Side-chain changes in a minibinder against the Dexdertvirus tail assembly chaperone

The target is the tail assembly chaperone from Dexdertvirus.

Target sequence: MTVPYLPTTPLPELLTLVDQNTAAHVAWFYRPSLGYRPGSFIEKLIGAIANADLTNRAKLSLAFPEYVAAVTAAADYNGGLEELALIARGERR

Starting binder sequence: SSDAERERRKALKAFAYRLLMEQIRDLIREGKEEGDVEGYAGEIIALGALATIVAASLAELLDPEEREELREAHRELMEEIEDFLQ

Backbone model:
Amino acid sequence: MTVPYLPTTPLPELLTLVDQNTAAHVAWFYRPSLGYRPGSFIEKLIGAIANADLTNRAKLSLAFPEYVAAVTAAADYNGGLEELALIARGERR
Amino acid sequence: SSDAERERRKALKAFAYRLLMEQIRDLIREGKEEGDVEGYAGEIIALGALATIVAASLAELLDPEEREELREAHRELMEEIEDFLQ
């Protein structure tokens, strides 16, 4: 018998993992007006995370957990991108 | 502050551990559904090794109660891997 799947991290908890710079980079990736452009490496990293299967996303979380958290918030949660934009602007609820 | 920074590092490690654990369990489920242990074993073992490394690092940041909870969760995960690999 497999162990039950753990519940999905609530969005507010997930957002505590994301600093202002990371939020701005990921928000920019999804909607440029909401953040600011990262350097080329970070831009490609965000794209890789966004397109990664779950195994590769888990592996990437060892080195770049804040970016994985931010991409997860933006892509998988209603309102996640908008919350990242608030973090990016220094406006936190 | 250094307290806030330490809490952030703890939370980031816990997040990474959770993602690894969830993916290991998903792969075990898929392997069982397909009847294919050999095809999934390498990936599950690799993720398990990474989860063990993260758990050790995370444990250094936890209080005793949290550390015991982590130990129990990790022991259970390793048993799930062993059961799958038989």
């Amino acid at each position: 018998m497999t162990v039950p799947y753990l519940p999905t991290t609530p969005l507010p908890e997930l957002l505590t993992l994301v600093d202002q710079n990371t939020a701005a980079h990921v928000a920019w990736f999804y909607r440029p007006s909401l953040g600011y452009r990262p350097g080329s490496f970070i831009e490609k990293l965000i794209g890789a995370i966004a397109n990664a299967d779950l195994t590769n996303r888990a592996k990437l979380s060892l080195a770049f957990p804040e970016y994985v958290a931010a991409v997860t918030a933006a892509a998988d949660y209603n309102g996640g991108l908008e919350e990242l934009a608030l973090i990016a602007r220094g406006e936190r609820r | 502050s250094s307290d806030a920074e330490r809490e952030r590092r703890k939370a980031l490690k816990a997040f990474a551990y959770r993602l690894l654990m969830e993916q290991i369990r998903d792969l075990i489920r898929e392997g069982k559904e397909e009847g294919d242990v050999e095809g999934y074993a390498g990936e599950i073992i690799a993720l398990g090794a990474l989860a063990t490394i993260v758990a050790a690092s995370l444990a250094e940041l936890l209080d005793p109660e949290e550390r015991e909870e982590l130990r129990e969760a990790h022991r259970e995960l390793m048993e799930e891997i062993e059961d799958f690999l038989q």

Every structure and binding outcome described here is a computed prediction, not a measurement.

The starting binder is our first template, the design to beat. Its E80, in helix 3, only grazes the target's V3. With E80F, is binding tightened or loosened? Loosened, by the look of the prediction. The design cannot be placed reliably on the target, so no contacts explain the loss, and the template stays.

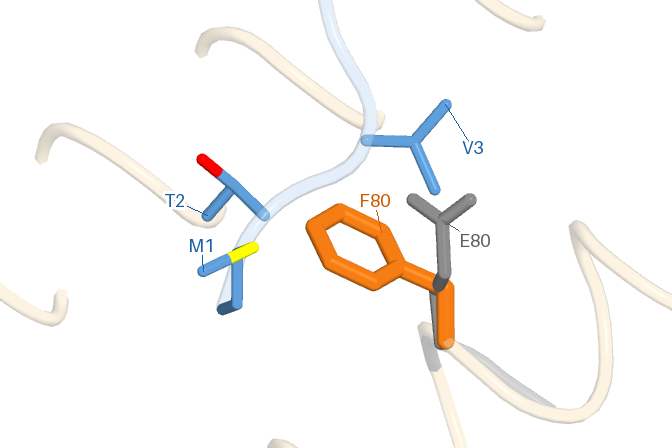
E80F laid onto the template's pose near target M1, T2 and V3, with the old side chain gray, the new one orange and target residues blue. Here and below, any dashes link polar atoms that lie close in one sampled model; some don't hold up in repeat predictions, and the text doesn't count them.

The binder's D26, in helix 1, has no lasting contact with the target. Should D26R be avoided? No, it boosts predicted binding. The arginine rests against the target's L54, probably because its long hydrocarbon stem reaches a leucine that the short aspartate cannot. D26R joins the template.

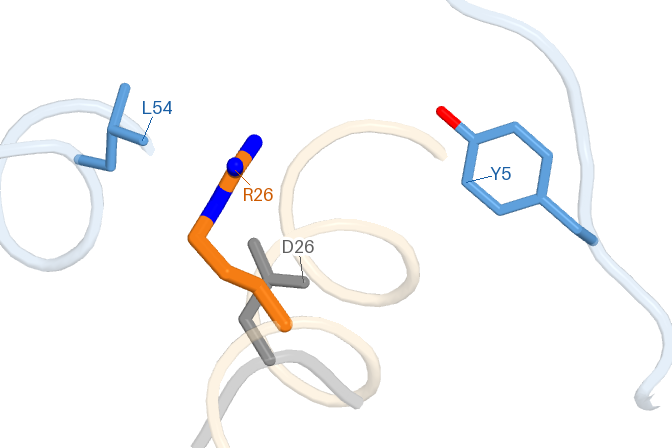
D26R, shown with target Y5 and L54.

In this new template, E80 makes no steady contact from helix 3. Is binding enhanced by E80F here? No, it is predicted to be diminished. The phenylalanine finds no partner either, although the binder's R8 gains a hydrogen bond to the backbone of target L17. These contacts do not account for the decline, and E80 stays.

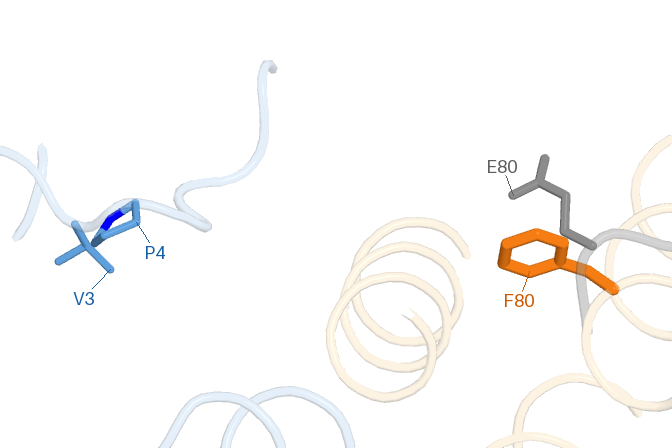
E80F, shown with target V3 and P4.

In helix 2, the binder's V54 leans on the target's L62. Compared with the template, does V54L improve binding? No, computed binding is on a par. The leucine loses the contact with L62, which suggests that this contact contributes little. The template keeps its valine.

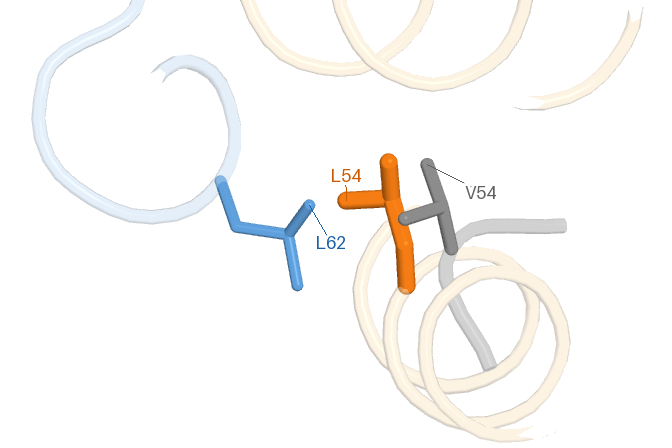
V54L beside target L62.

The binder's R18, in helix 1, forms a hydrogen bond to target T9 and a salt bridge with target E13. Does R18L tighten or loosen binding? It loosens it sharply in the prediction, and no dependable bound arrangement emerges. A leucine side chain has neither a charge nor a hydrogen bond donor, so both interactions are presumably lost.

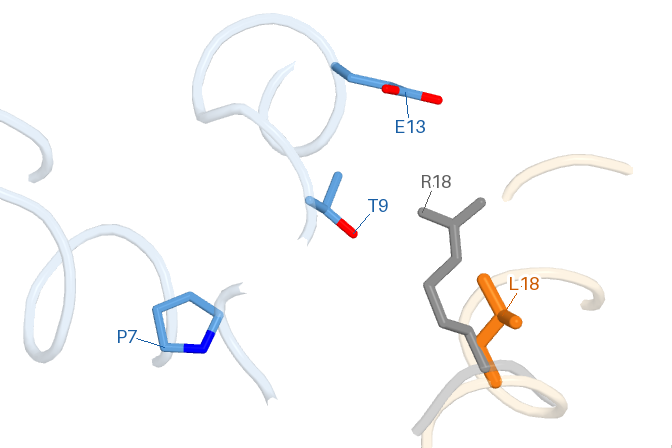
R18L with target P7, T9 and E13.

Nearby in helix 1, the binder's F15 nestles among the target's L14, L17, V68 and A69. Should F15S be avoided? Yes, predicted binding drops steeply. The binder's position becomes uncertain, most likely because a small, polar serine cannot cover the hydrophobic patch that the aromatic ring occupies.

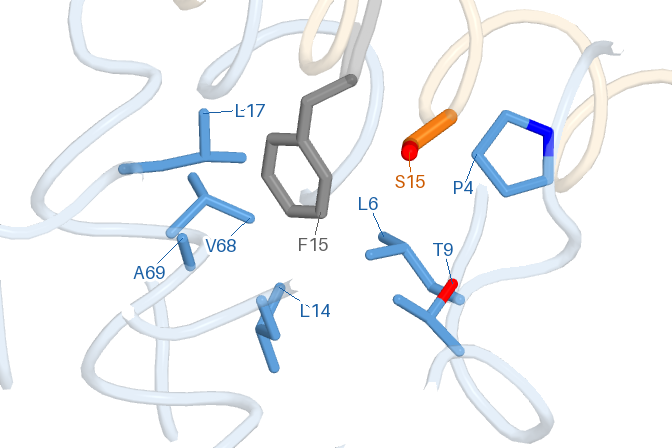
F15S among target residues including L14, L17, V68 and A69.

The template still has F15, and it still has R18 paired with target T9 and E13. Is binding enhanced by R18Y? No, it is predicted to be greatly diminished, with no convincing fit to the target. Tyrosine can donate a hydrogen bond but is uncharged. Taken with the leucine result, this suggests that the site needs arginine's positive charge, its flexible reach, or both.

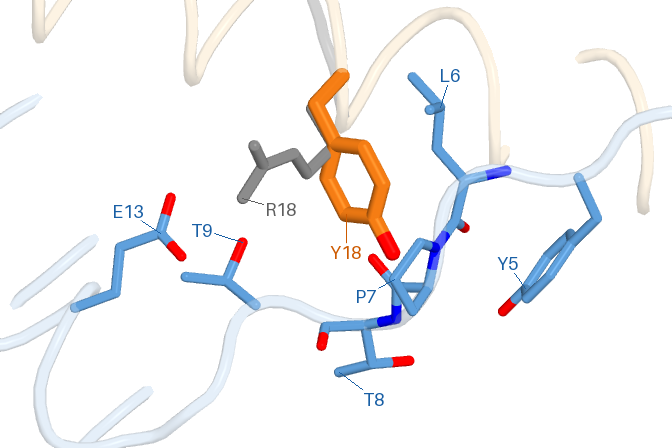
R18Y laid onto the template's pose, near target residues including T8, T9 and E13.

The binder's Q23, in helix 1, lies against target L54 and T55 and hydrogen bonds to T55. Set against the template, does the Q23R version bind better? No, modelled binding declines badly, and where the binder sits is left in doubt. A longer, charged side chain may suit this spot less well than a neutral amide. Q23 stays.

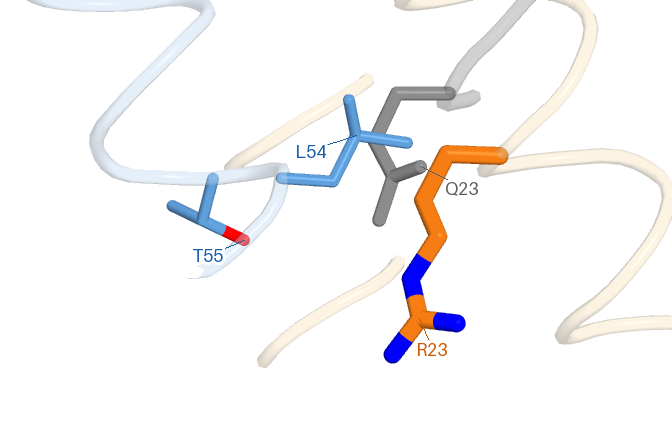
Q23R beside target L54 and T55.

In helix 2, the binder's A46 makes no sustained contact. With A46E, is binding tightened or loosened? Tightened considerably, going by the prediction. The glutamate lies along the target's K59 and forms a salt bridge with it, apparently supplying the length and complementary charge that alanine lacks. A46E is carried forward with D26R.

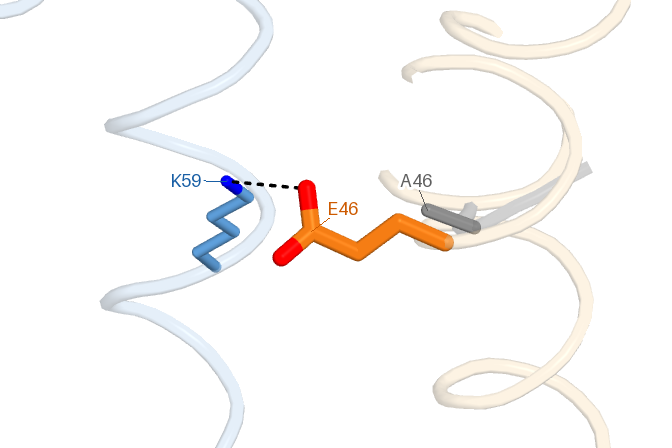
A46E beside target K59.

The template's R26 rests on the target's L54. Should R26Q be avoided? Yes, binding is expected to drop. Glutamine holds no steady contact, just as aspartate held none. Removing the negative charge therefore seems insufficient at this position, and arginine's reach is a plausible advantage. R26 remains.

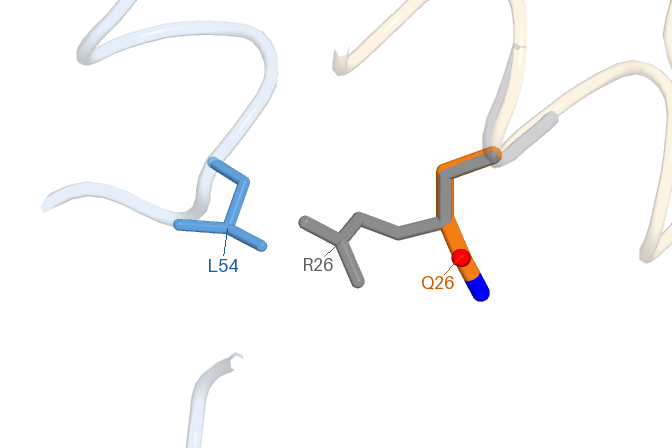
R26Q beside target L54.

The binder's A11, in helix 1, just brushes target L17. Does A11I enhance binding? No, computed binding is much diminished, and the design has no trustworthy placement. The bulky, branched isoleucine may crowd a spot where the helix passes close to the target, though there are no contacts to confirm it. The alanine stays.

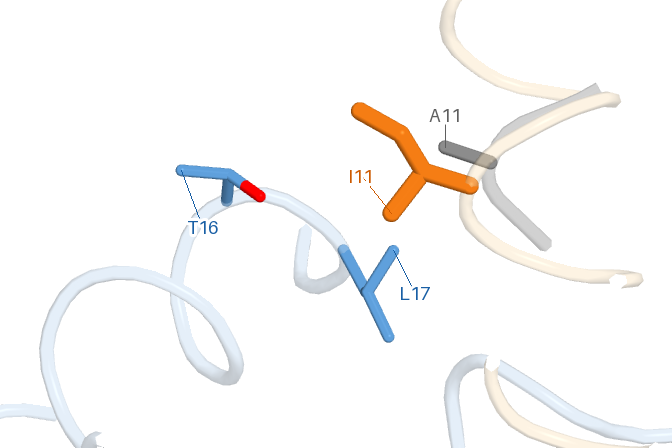
A11I with target T16 and L17.

Next door, the binder's L12 sits against target L17, P65 and E66. Can you tell whether L12M improves on the template? It does not: predicted binding declines a great deal. Methionine keeps only the contact with P65. Both side chains are hydrophobic, so leucine's branched shape is probably what fits this surface, and it is retained.

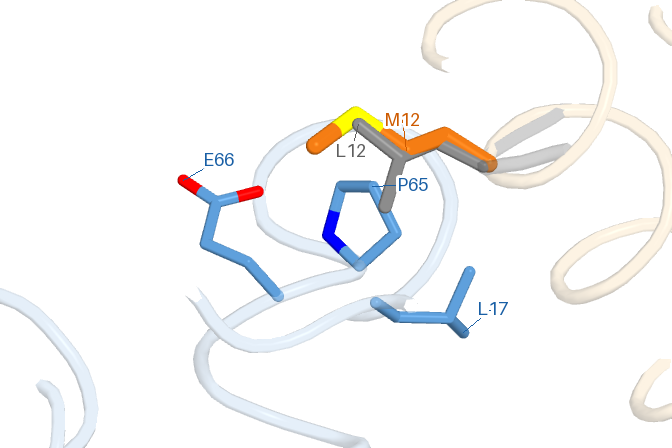
L12M with target L17, P65 and E66.

With E46 now in the template, the binder's Q23 still touches target L54 and T55 and hydrogen bonds to T55. Does Q23R tighten or loosen binding in this setting? It loosens it greatly, according to the prediction. Yet arginine keeps the same partners and a hydrogen bond to T55, so the contacts leave the loss unexplained.

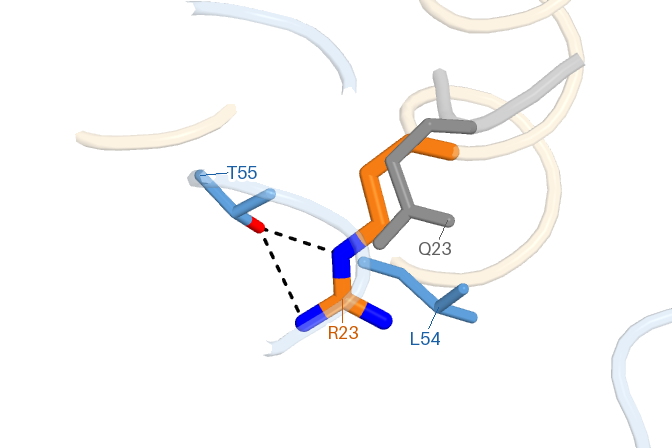
Q23R, shown with target L54 and T55.

Back in helix 2, the binder's V54 is in contact with target L62. Should V54A be avoided? No, it boosts modelled binding. Alanine scarcely reaches L62, but the binder's A16 now meets that leucine, and the binder's L50 meets target K59. A smaller side chain may let its neighbours settle closer, something leucine would not offer. V54A enters the template.

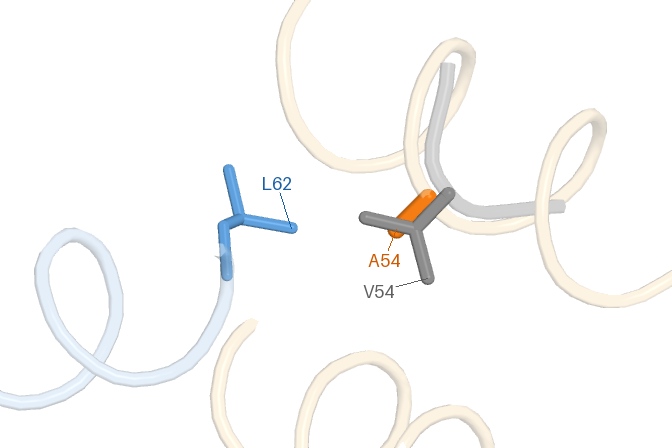
V54A beside target L62.

In the template carrying A54, Q23 keeps its contacts with target L54 and T55, hydrogen bond included. Is binding enhanced by Q23R now? No, it is predicted to be diminished, though by a smaller margin than before. Arginine again preserves those contacts. Its size or charge may carry a cost they do not reveal, and glutamine stays.

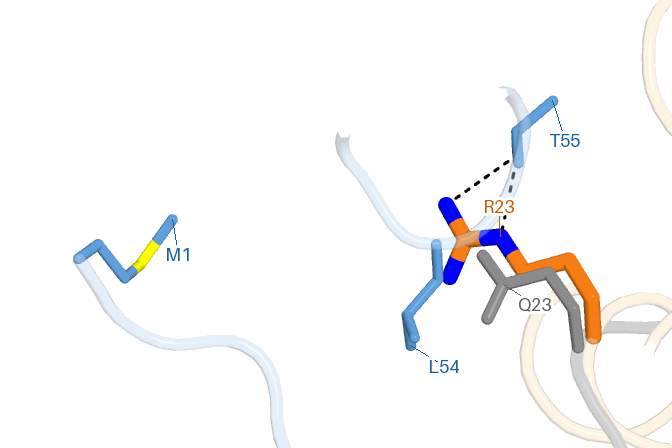
Q23R with target M1, L54 and T55.

The binder's E22, in helix 1, touches target T8 and hydrogen bonds to it. Compared with the template, does E22Q improve binding? No, predicted binding is about level. Glutamine only skims target P7 and T8, so neither the charge nor that hydrogen bond appears essential. The template is unchanged.

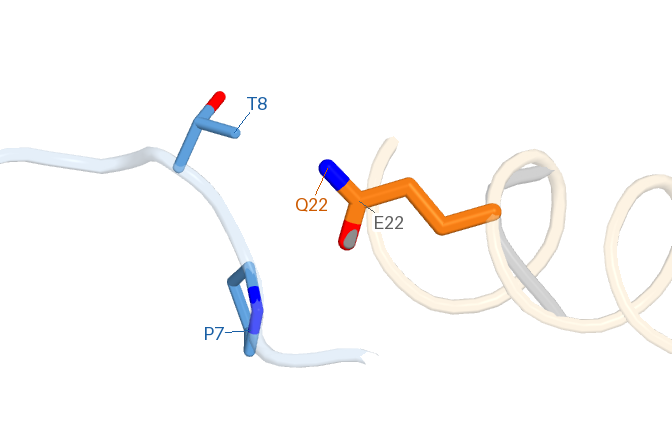
E22Q with target P7 and T8.

Take the same E22, hydrogen bonded to target T8. With E22I, is binding tightened or loosened? Loosened, as modelled, and isoleucine has no persistent contact with the target. Since glutamine is tolerated, the position seems to prefer a flexible, polar side chain to a branched, hydrophobic one. E22 is kept.

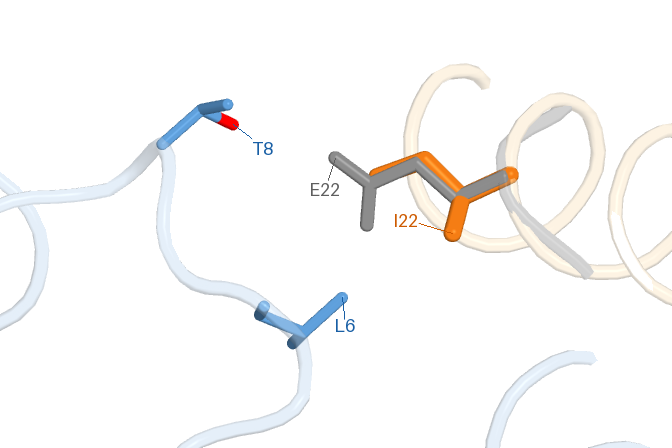
E22I with target L6 and T8.

Early in helix 1, the binder's R8 forms a salt bridge with target D19. Should R8S be avoided? Not necessarily, as it is neutral in the prediction. Serine loses the bridge and gains no contact in return. Perhaps this charge pair is exposed to water, where it would add little. The template keeps R8.

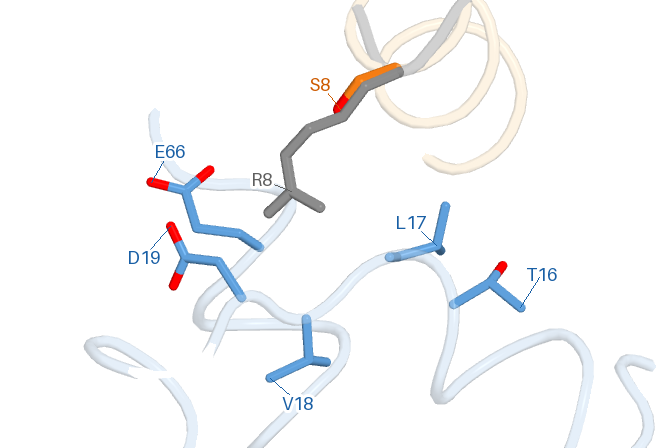
R8S near target residues including L17, D19 and E66.

The binder's L19, in helix 1, lies on target A58. Is binding enhanced by L19M? No, computed binding is essentially unaltered. Methionine spreads across target R57, A58 and S61, but the cost of ordering a more flexible chain may offset the wider contact. L19 stays.

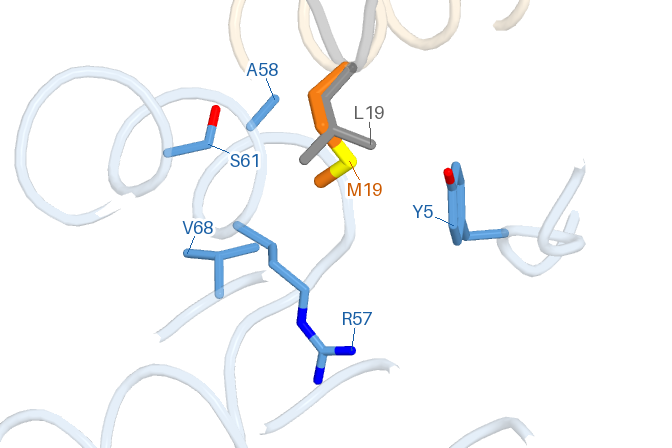
L19M among target residues including R57, A58 and S61.

The best design overall thus carries D26R, A46E and V54A. It is predicted to bind far better than the starting binder, and its interface is modelled with confidence.

Final binder sequence: SSDAERERRKALKAFAYRLLMEQIRRLIREGKEEGDVEGYAGEIIELGALATIAAASLAELLDPEEREELREAHRELMEEIEDFLQ

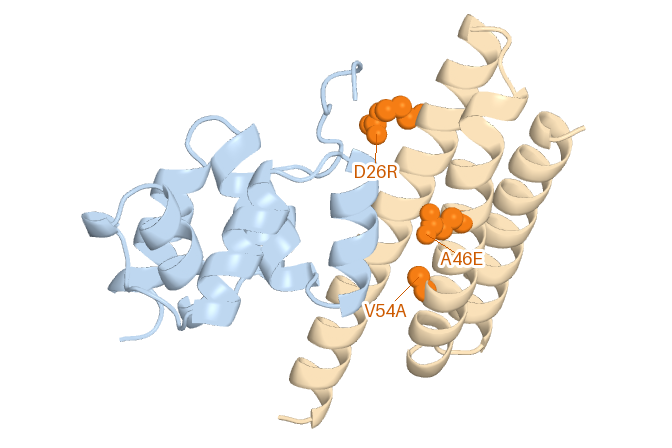
The whole final complex, with the target pale blue, the binder pale orange and the changed side chains R26, E46 and A54 as orange spheres.

So what does this target want from a binder? The predictions favor an interface carried mainly by helix 1. There, an aromatic F15 covers the target's patch of L14, L17, V68 and A69, and a branched L12 fits against target L17, P65 and E66. A long, positive R18 serves target T9 and E13, a neutral Q23 hydrogen bonds to target T55, and a long R26 reaches target L54. From helix 2, the predictions favor an acidic residue at 46 opposite target K59, and a small one at 54, which may help the binder's A16 and L50 close in on the target.

They disfavor shrinking the binder's F15 to serine, replacing R18 with leucine or tyrosine, and shortening R26. They also count against isoleucine at binder positions 11 or 22, methionine at 12, arginine at 23 and phenylalanine at 80. Serine at 8, methionine at 19 and glutamine at 22 are each tolerated, with no predicted gain in binding.